# Reading a nanobody interface with a DUF493 protein

The target is a DUF493 domain-containing protein from a Spirochaetota bacterium: MNNENDFPQEITFKVICKNFPYIRDVLFNTCGEHAQAITITEKESRRNTFISYTITATFSTPEHIDRLCNAISHIEGFITMF

The starting binder is a 119-residue nanobody: QVQLVESGGGLVQPGGSLRLSCAASGSISGLSNMGWYRQAPGEQRESVASMSRSGTENYADSVKGRFTISRDNAKNTVALQMNSLKPEDTAVYYCHAYERLKGDLEFYWGQGTQVTVSS

The site spans target strands carrying Ile11, Phe13, Met81 and Phe82, a helix carrying Ile65, Asp66, Cys69 and Asn70, and nearby loops. The nanobody's CDR3 loop covers the hydrophobic residues and pairs with the backbone of target Thr12, while its framework meets the surface around target Ser73.

All structures and binding outcomes here are computed, and none is measured. Numbering is sequential along each chain, with no antibody scheme. Each round modifies the working design, meaning the best so far. Substitutions are always in the binder, and contact partners always belong to the target.

## CDR3 and the hydrophobic patch

Q: Round 1 makes Y98P and L105I. Tyr98 touches target Ile65 and hydrogen-bonds to Asp66, while Leu105 rests against Ile11, Phe13 and Ile65 and pairs backbones with Thr12. Which way, if any, does binding move?

A: Sharply downward in the prediction, with no reliable pose. Proline may distort the loop's base, and isoleucine's branch near the backbone may fit poorly.

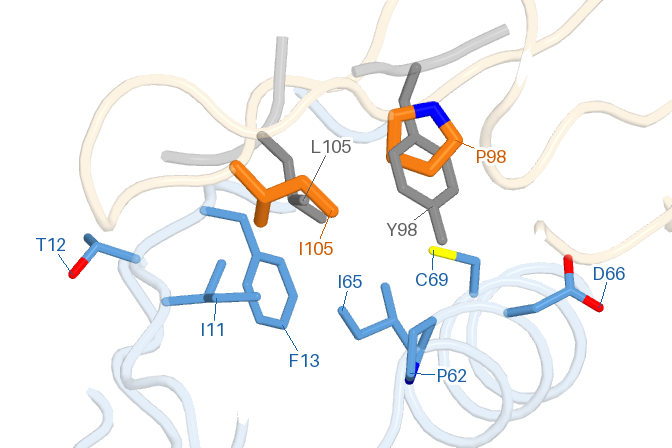
Y98P and L105I, with old side chains gray and new ones orange, near target Ile11, Phe13, Ile65 and Asp66 in blue. Dashes in these pictures mark polar contacts in a single prediction; the text follows the consensus of the predictions, so the two can differ.

Q: Round 2 combines S32R, S52N and F107I. Ser32 has no steady partner, Ser52 grazes target Asp66, and Phe107 covers Phe13, Cys69, Met81 and Phe82. Is the binder improved?

A: It appears not. Predicted binding is far worse and the placement uncertain. Isoleucine may lack the ring's reach, though the other changes could contribute.

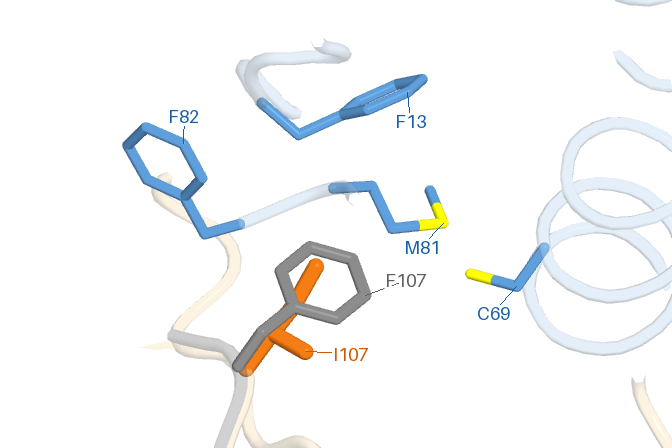
F107I beside target Phe13, Cys69, Met81 and Phe82.

Q: In round 3, Y98F removes the hydroxyl from the tyrosine bonded to target Asp66, and F107K replaces the ring against Phe13. Harmful or helpful?

A: Very harmful, by the computation, which finds no convincing complex. Burying lysine's charge among hydrophobic residues is probably costly, and phenylalanine cannot supply the hydroxyl's hydrogen bond.

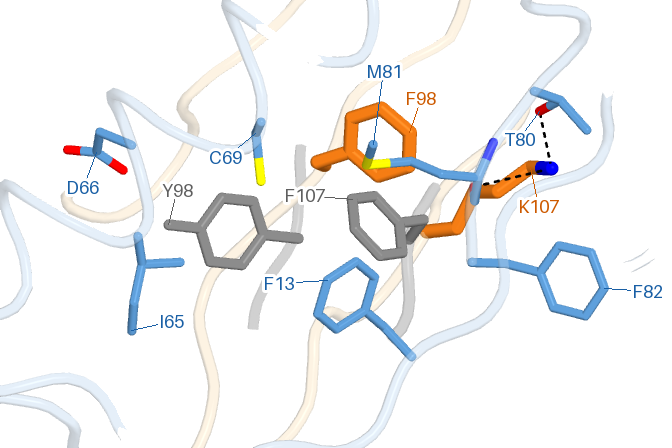
Y98F and F107K near target Phe13, Asp66 and Met81.

Q: Round 4 makes R100L, L105I and F107L. Arg100 forms a salt bridge with target Asp6, touches Phe7 and hydrogen-bonds to Gln9, while the other two share Phe13. Where does binding go?

A: Far downward, as modelled, leaving no trustworthy contacts to inspect. Leucine cannot reproduce arginine's polar interactions, and the patch may be sensitive to shape as well as hydrophobicity.

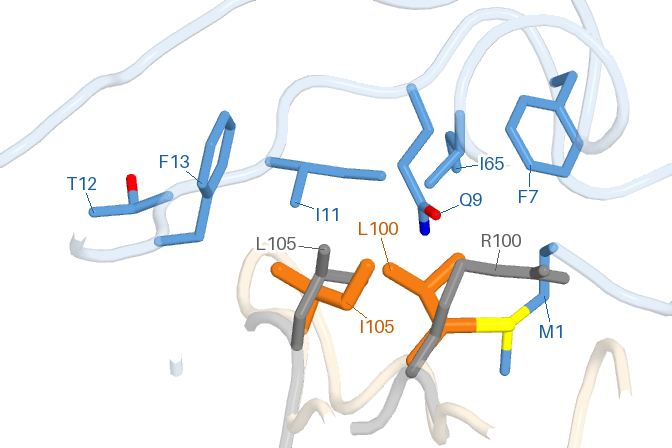
R100L and L105I near target Phe7, Gln9, Ile11 and Phe13.

## The helix and its neighboring strands

Q: Round 5, still on the starting design, makes N58M and Y98R. Asn58 skims target Asp66, Arg67 and Asn70, and Tyr98 contacts Ile65 and Asp66. Is the binder improved?

A: It appears so: predicted binding improves, and both substitutions enter the working design. Arg98 forms a salt bridge with Asp66 and lies against Cys69. Met58 settles onto the residues asparagine only skimmed, and framework Tyr37 gains contact with Met81. Charge pairing and closer packing plausibly help, but their shares cannot be separated.

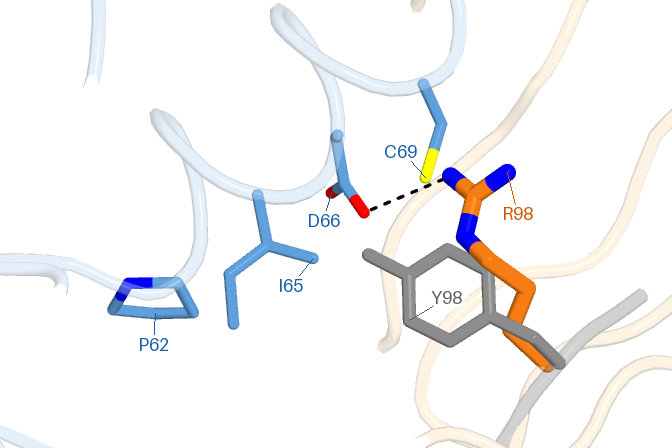
Y98R beside target Ile65, Asp66 and Cys69.

Q: Round 6 applies R98K at the salt bridge to target Asp66 and F107L on the patch around Phe13. Is the pair harmful or helpful?

A: Strongly harmful, the prediction suggests, with no dependable pose. Both swaps look conservative, yet lysine lacks arginine's broad hydrogen-bonding tip and leucine is shorter than phenylalanine. Either difference could matter.

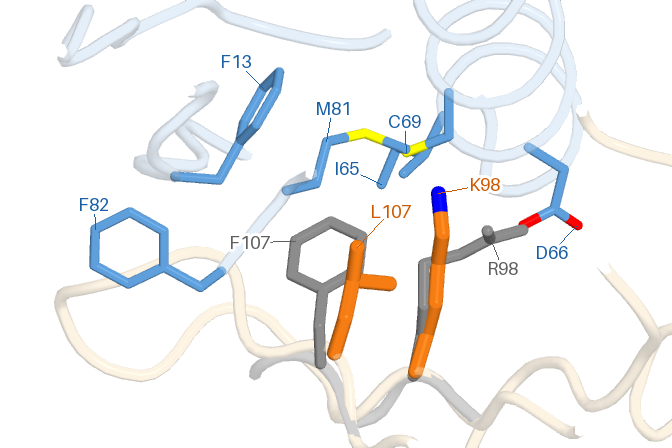
R98K and F107L, overlaid on the earlier pose, near target Asp66, Phe13 and Phe82.

Q: Round 7 makes L105Y and F107Y, replacing both side chains that lean on target Phe13. In what direction does binding move?

A: Steeply downward in the model, and the docking becomes uncertain. Tyrosine may crowd position 105, and both hydroxyls may lack partners on this oily surface.

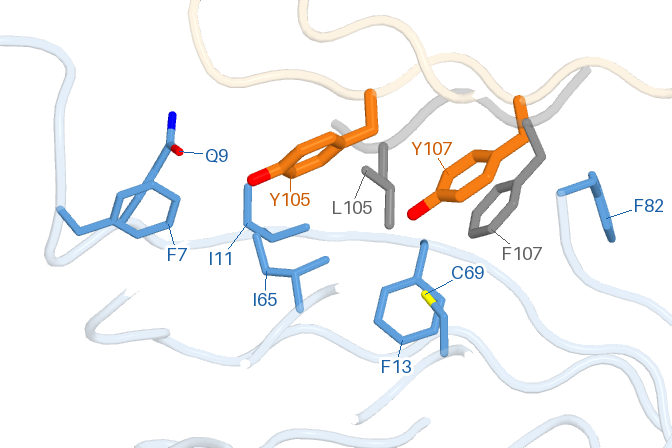
L105Y and F107Y, overlaid on the earlier pose, near target Ile11, Phe13 and Phe82.

Q: Round 8 pairs L101R with F107M. Leu101 has no steady contact, while Phe107 covers target Phe13, Cys69, Met81 and Phe82. Is this a better binder?

A: It is predicted to be, and both changes carry forward. Met107 keeps those partners except Cys69, and Arg101 finds no steady one. Framework Ser47 gains hydrogen bonds to Ser73 and His74, while Gln44 loses its packing against Phe78. Flexible, unbranched methionine may mold to the patch, although an indirect effect of Arg101 remains possible.

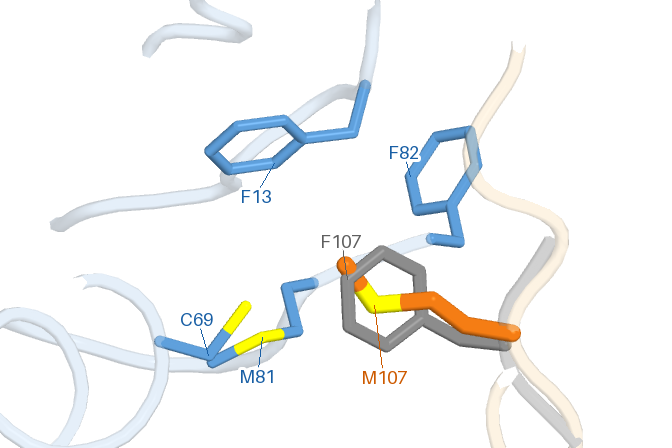
F107M among target Phe13, Cys69, Met81 and Phe82.

## Polar contacts around target Asp66

Q: Round 9 makes S29R, M58N and R98N. Ser29 has no stable partner, Met58 lies along the target helix, and Arg98 pairs with Asp66. Harmful or helpful?

A: Very harmful in the prediction, which yields no credible pose. Short, neutral asparagine cannot keep the salt bridge, and reverting position 58 probably sacrifices packing.

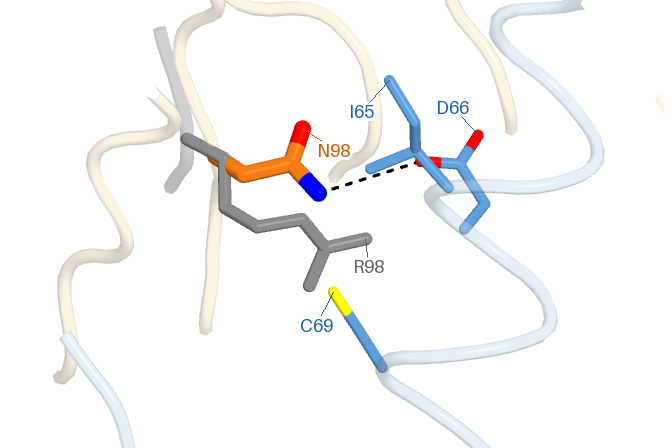
R98N near target Ile65, Asp66 and Cys69.

Q: Round 10 makes T56R and R98M. Thr56 holds no steady contact, whereas Arg98 engages target Asp66 and Cys69. Which way does binding move?

A: Far downward, as computed, with the placement unresolved. Methionine is long but uncharged, which suggests that length alone is insufficient at 98, though Arg56 could also be responsible.

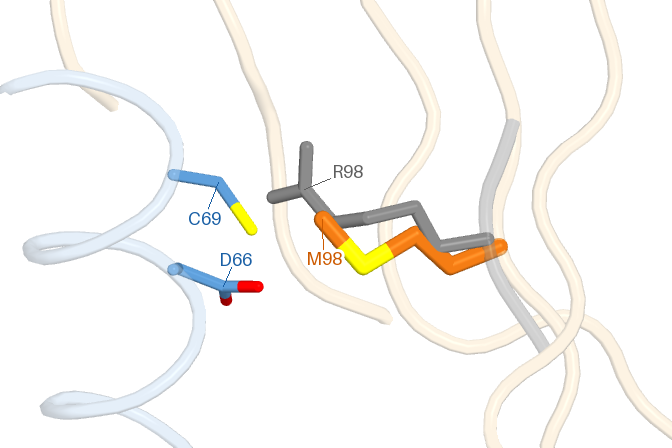
R98M, overlaid on the earlier pose, beside target Asp66 and Cys69.

## The strand edge and CDR2

Q: Round 11 makes N33L and G103R. Asn33 touches and hydrogen-bonds to target Asp66, and Gly103 pairs backbones with Thr12. Is the binder improved?

A: It appears not; predicted binding worsens. Arg103 keeps the backbone bond and adds a salt bridge to Glu10, but Leu33 touches Asp66 without a hydrogen bond, and Leu105 loses Ile65. Those losses may outweigh the new charge pair.

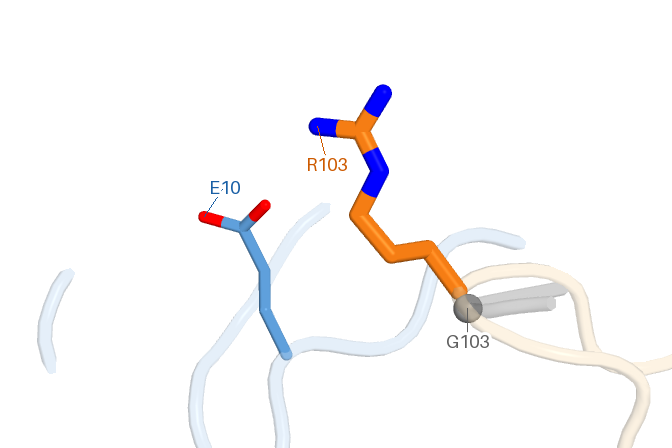
G103R beside target Glu10.

Q: Round 12 makes R53S, M58Y and D104R. Arg53 has no steady partner, Met58 rests on target Asp66, Arg67 and Asn70, and Asp104 brushes Thr12. Harmful or helpful?

A: Helpful, according to the model, so all three join the working design. Tyr58 lies against Asn70 alone, Ser53 has no steady contact, and Arg104 still only brushes Thr12. Arg100 gains a hydrogen bond to Asn5, while Ser47 loses those gained in round 8. These contacts do not clearly explain the improvement.

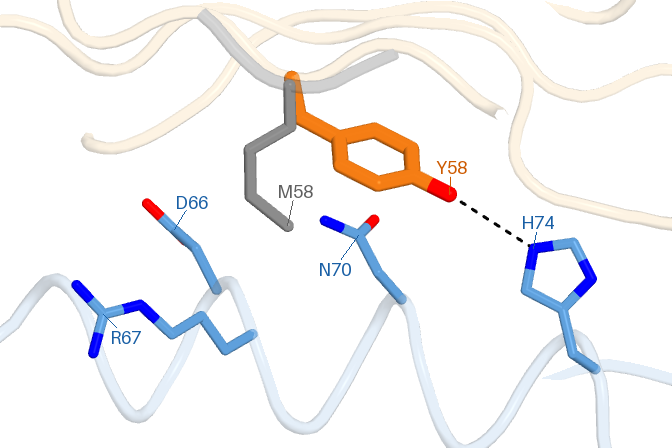
M58Y near target Asp66, Arg67, Asn70 and His74.

## CDR3 and the target's N-terminal stretch

Q: Round 13 makes R101Y and L105F. Arg101 now grazes target Glu4, and Leu105 sits against Ile11, Phe13 and Ile65. Where does binding go?

A: Sharply downward in the prediction, without a reliable pose. Phenylalanine preserves the hydrophobic character at 105, so its bulk is one suspect and the lost charge at 101 another.

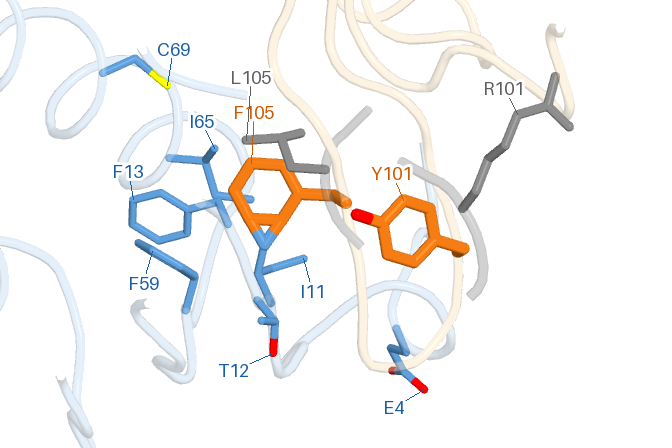
R101Y and L105F near target Glu4, Ile11, Phe13 and Ile65.

Q: Round 14 makes N33R, R100Y and G103S. Asn33 bonds to target Asp66 and Gly103 to Thr12. Arg100 hydrogen-bonds to Asn5 and the Glu4 backbone while touching Phe7 and Ile11. Is the binder improved?

A: It appears not. Computed binding is far worse, and no clear arrangement emerges. Tyrosine probably cannot copy arginine's mix of flexible packing and hydrogen bonding, but all three substitutions alter contact residues.

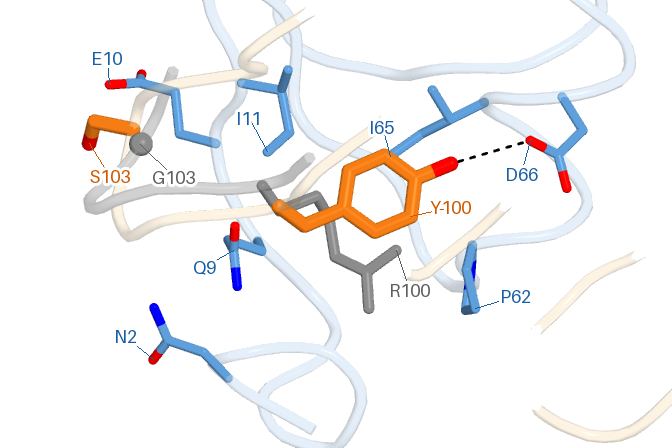
R100Y and G103S near target Gln9, Glu10 and Ile11.

## Across the helix and strands

Q: Round 15 makes S52G, Y58W and R98N. Ser52 skims target Asp66, Tyr58 leans on Asn70, and Arg98 engages Asp66 and Cys69. Harmful or helpful?

A: Severely harmful, as modelled, with no trustworthy complex. Losing the salt bridge is a likely cause, as in rounds 9 and 10, so this says little about tryptophan itself.

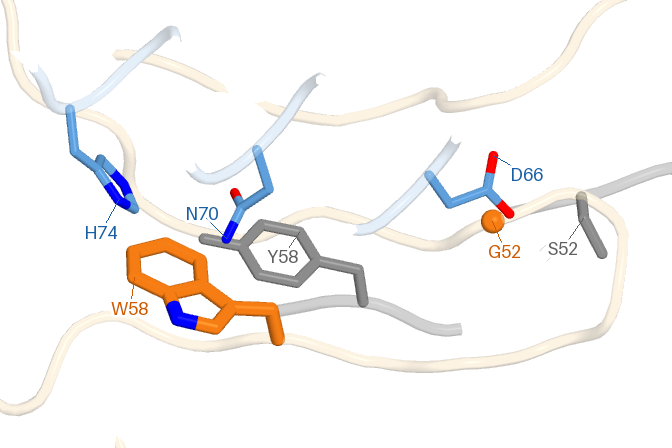
Y58W and S52G near target Asp66, Asn70 and His74.

Q: Round 16 makes Y58L, R101K and L105G. Tyr58 touches target Asn70, Arg101 brushes Glu4, and Leu105 covers Ile11, Phe13 and Ile65. Which way does binding move?

A: Far downward, the computation suggests, and the pose is uncertain. Glycine removes the side chain at 105 and may also loosen the backbone that pairs with target Thr12.

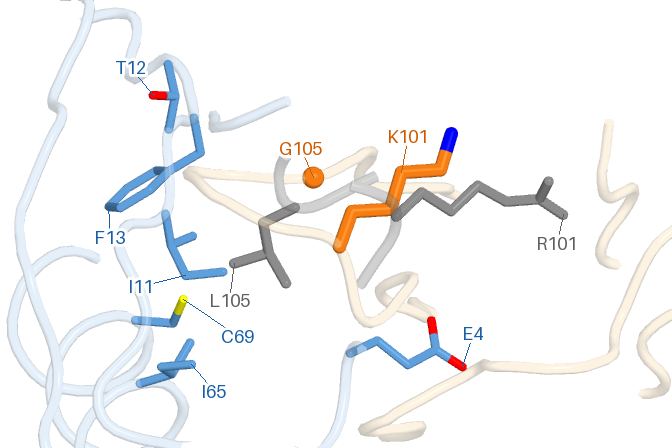
L105G and R101K, overlaid on the earlier pose, near target Glu4, Ile11 and Phe13.

Q: Round 17 makes R104K, L105W and M107I. Arg104 grazes target Thr12, while Leu105 and Met107 share the patch around Phe13. Is this a better binder?

A: It appears not; predicted binding falls greatly, with no dependable placement. Tryptophan may be too large at 105, and isoleucine too short and stiff at 107.

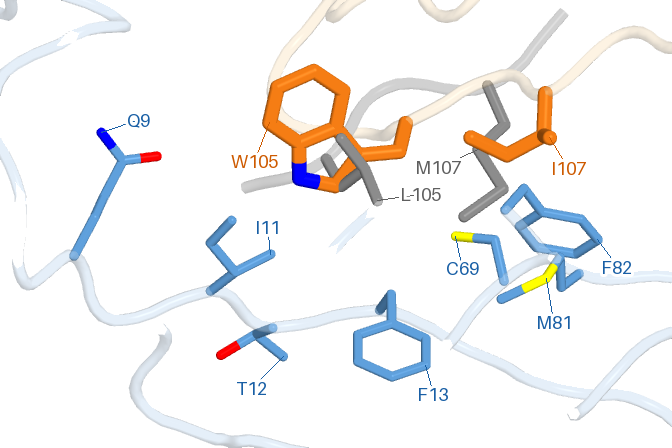
L105W and M107I near target Ile11, Phe13, Met81 and Phe82.

Q: Round 18 makes S50Y, Y58R and G103T. Ser50 just reaches target Asn70, Tyr58 rests against it, and Gly103 bonds to Thr12. Harmful or helpful?

A: Harmful, in the prediction. Tyr50 contacts Asp66 and Asn70, and Thr103 keeps the backbone bond. However, Arg58 sits close to target Arg67, where repulsion is plausible, and Arg100 loses its bond to Asn5.

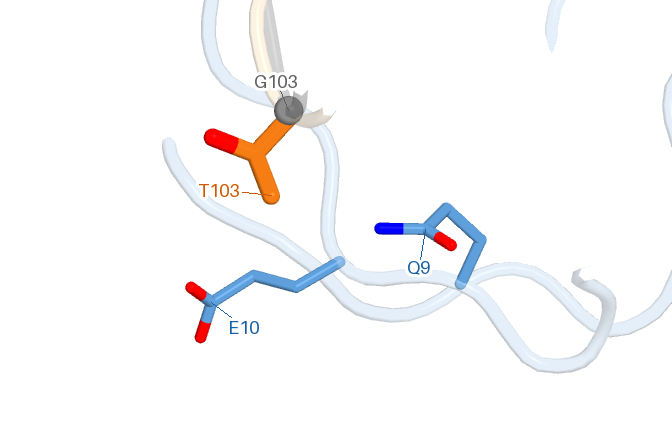
G103T beside target Gln9 and Glu10.

## The whole interface

The best design comes from round 12 and carries R53S, N58Y, Y98R, L101R, D104R and F107M. It is predicted to bind far better than the start, with a confidently modelled interface.

Its sequence is: QVQLVESGGGLVQPGGSLRLSCAASGSISGLSNMGWYRQAPGEQRESVASMSSSGTEYYADSVKGRFTISRDNAKNTVALQMNSLKPEDTAVYYCHARERRKGRLEMYWGQGTQVTVSS

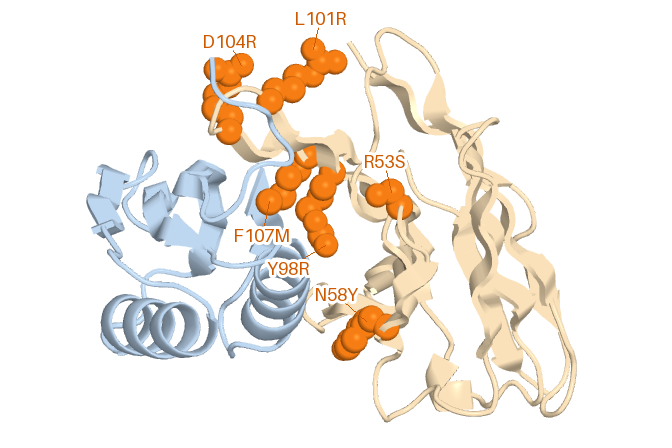
The final complex, with the target pale blue, the binder pale orange and side chains that differ from the start as orange spheres.

Since every round changes several residues, the target's preferences are inferences. On the hydrophobic patch, the predictions favor leucine at binder position 105 and methionine at 107, where phenylalanine also serves. Against the helix, they favor Arg98 and Asn33 to engage target Asp66, and tyrosine or methionine at 58 to cover Asn70. They also favor keeping Arg100 against the N-terminal stretch and Gly103 paired with Thr12. Binder framework residues Tyr37, Gln44, Ser47 and Trp109 complete the interface, with no alternatives tested.

The predictions argue against removing the charge at 98, placing a positive side chain beside target Arg67, enlarging, shrinking or rebranching Leu105, and putting polar or short branched residues at 107.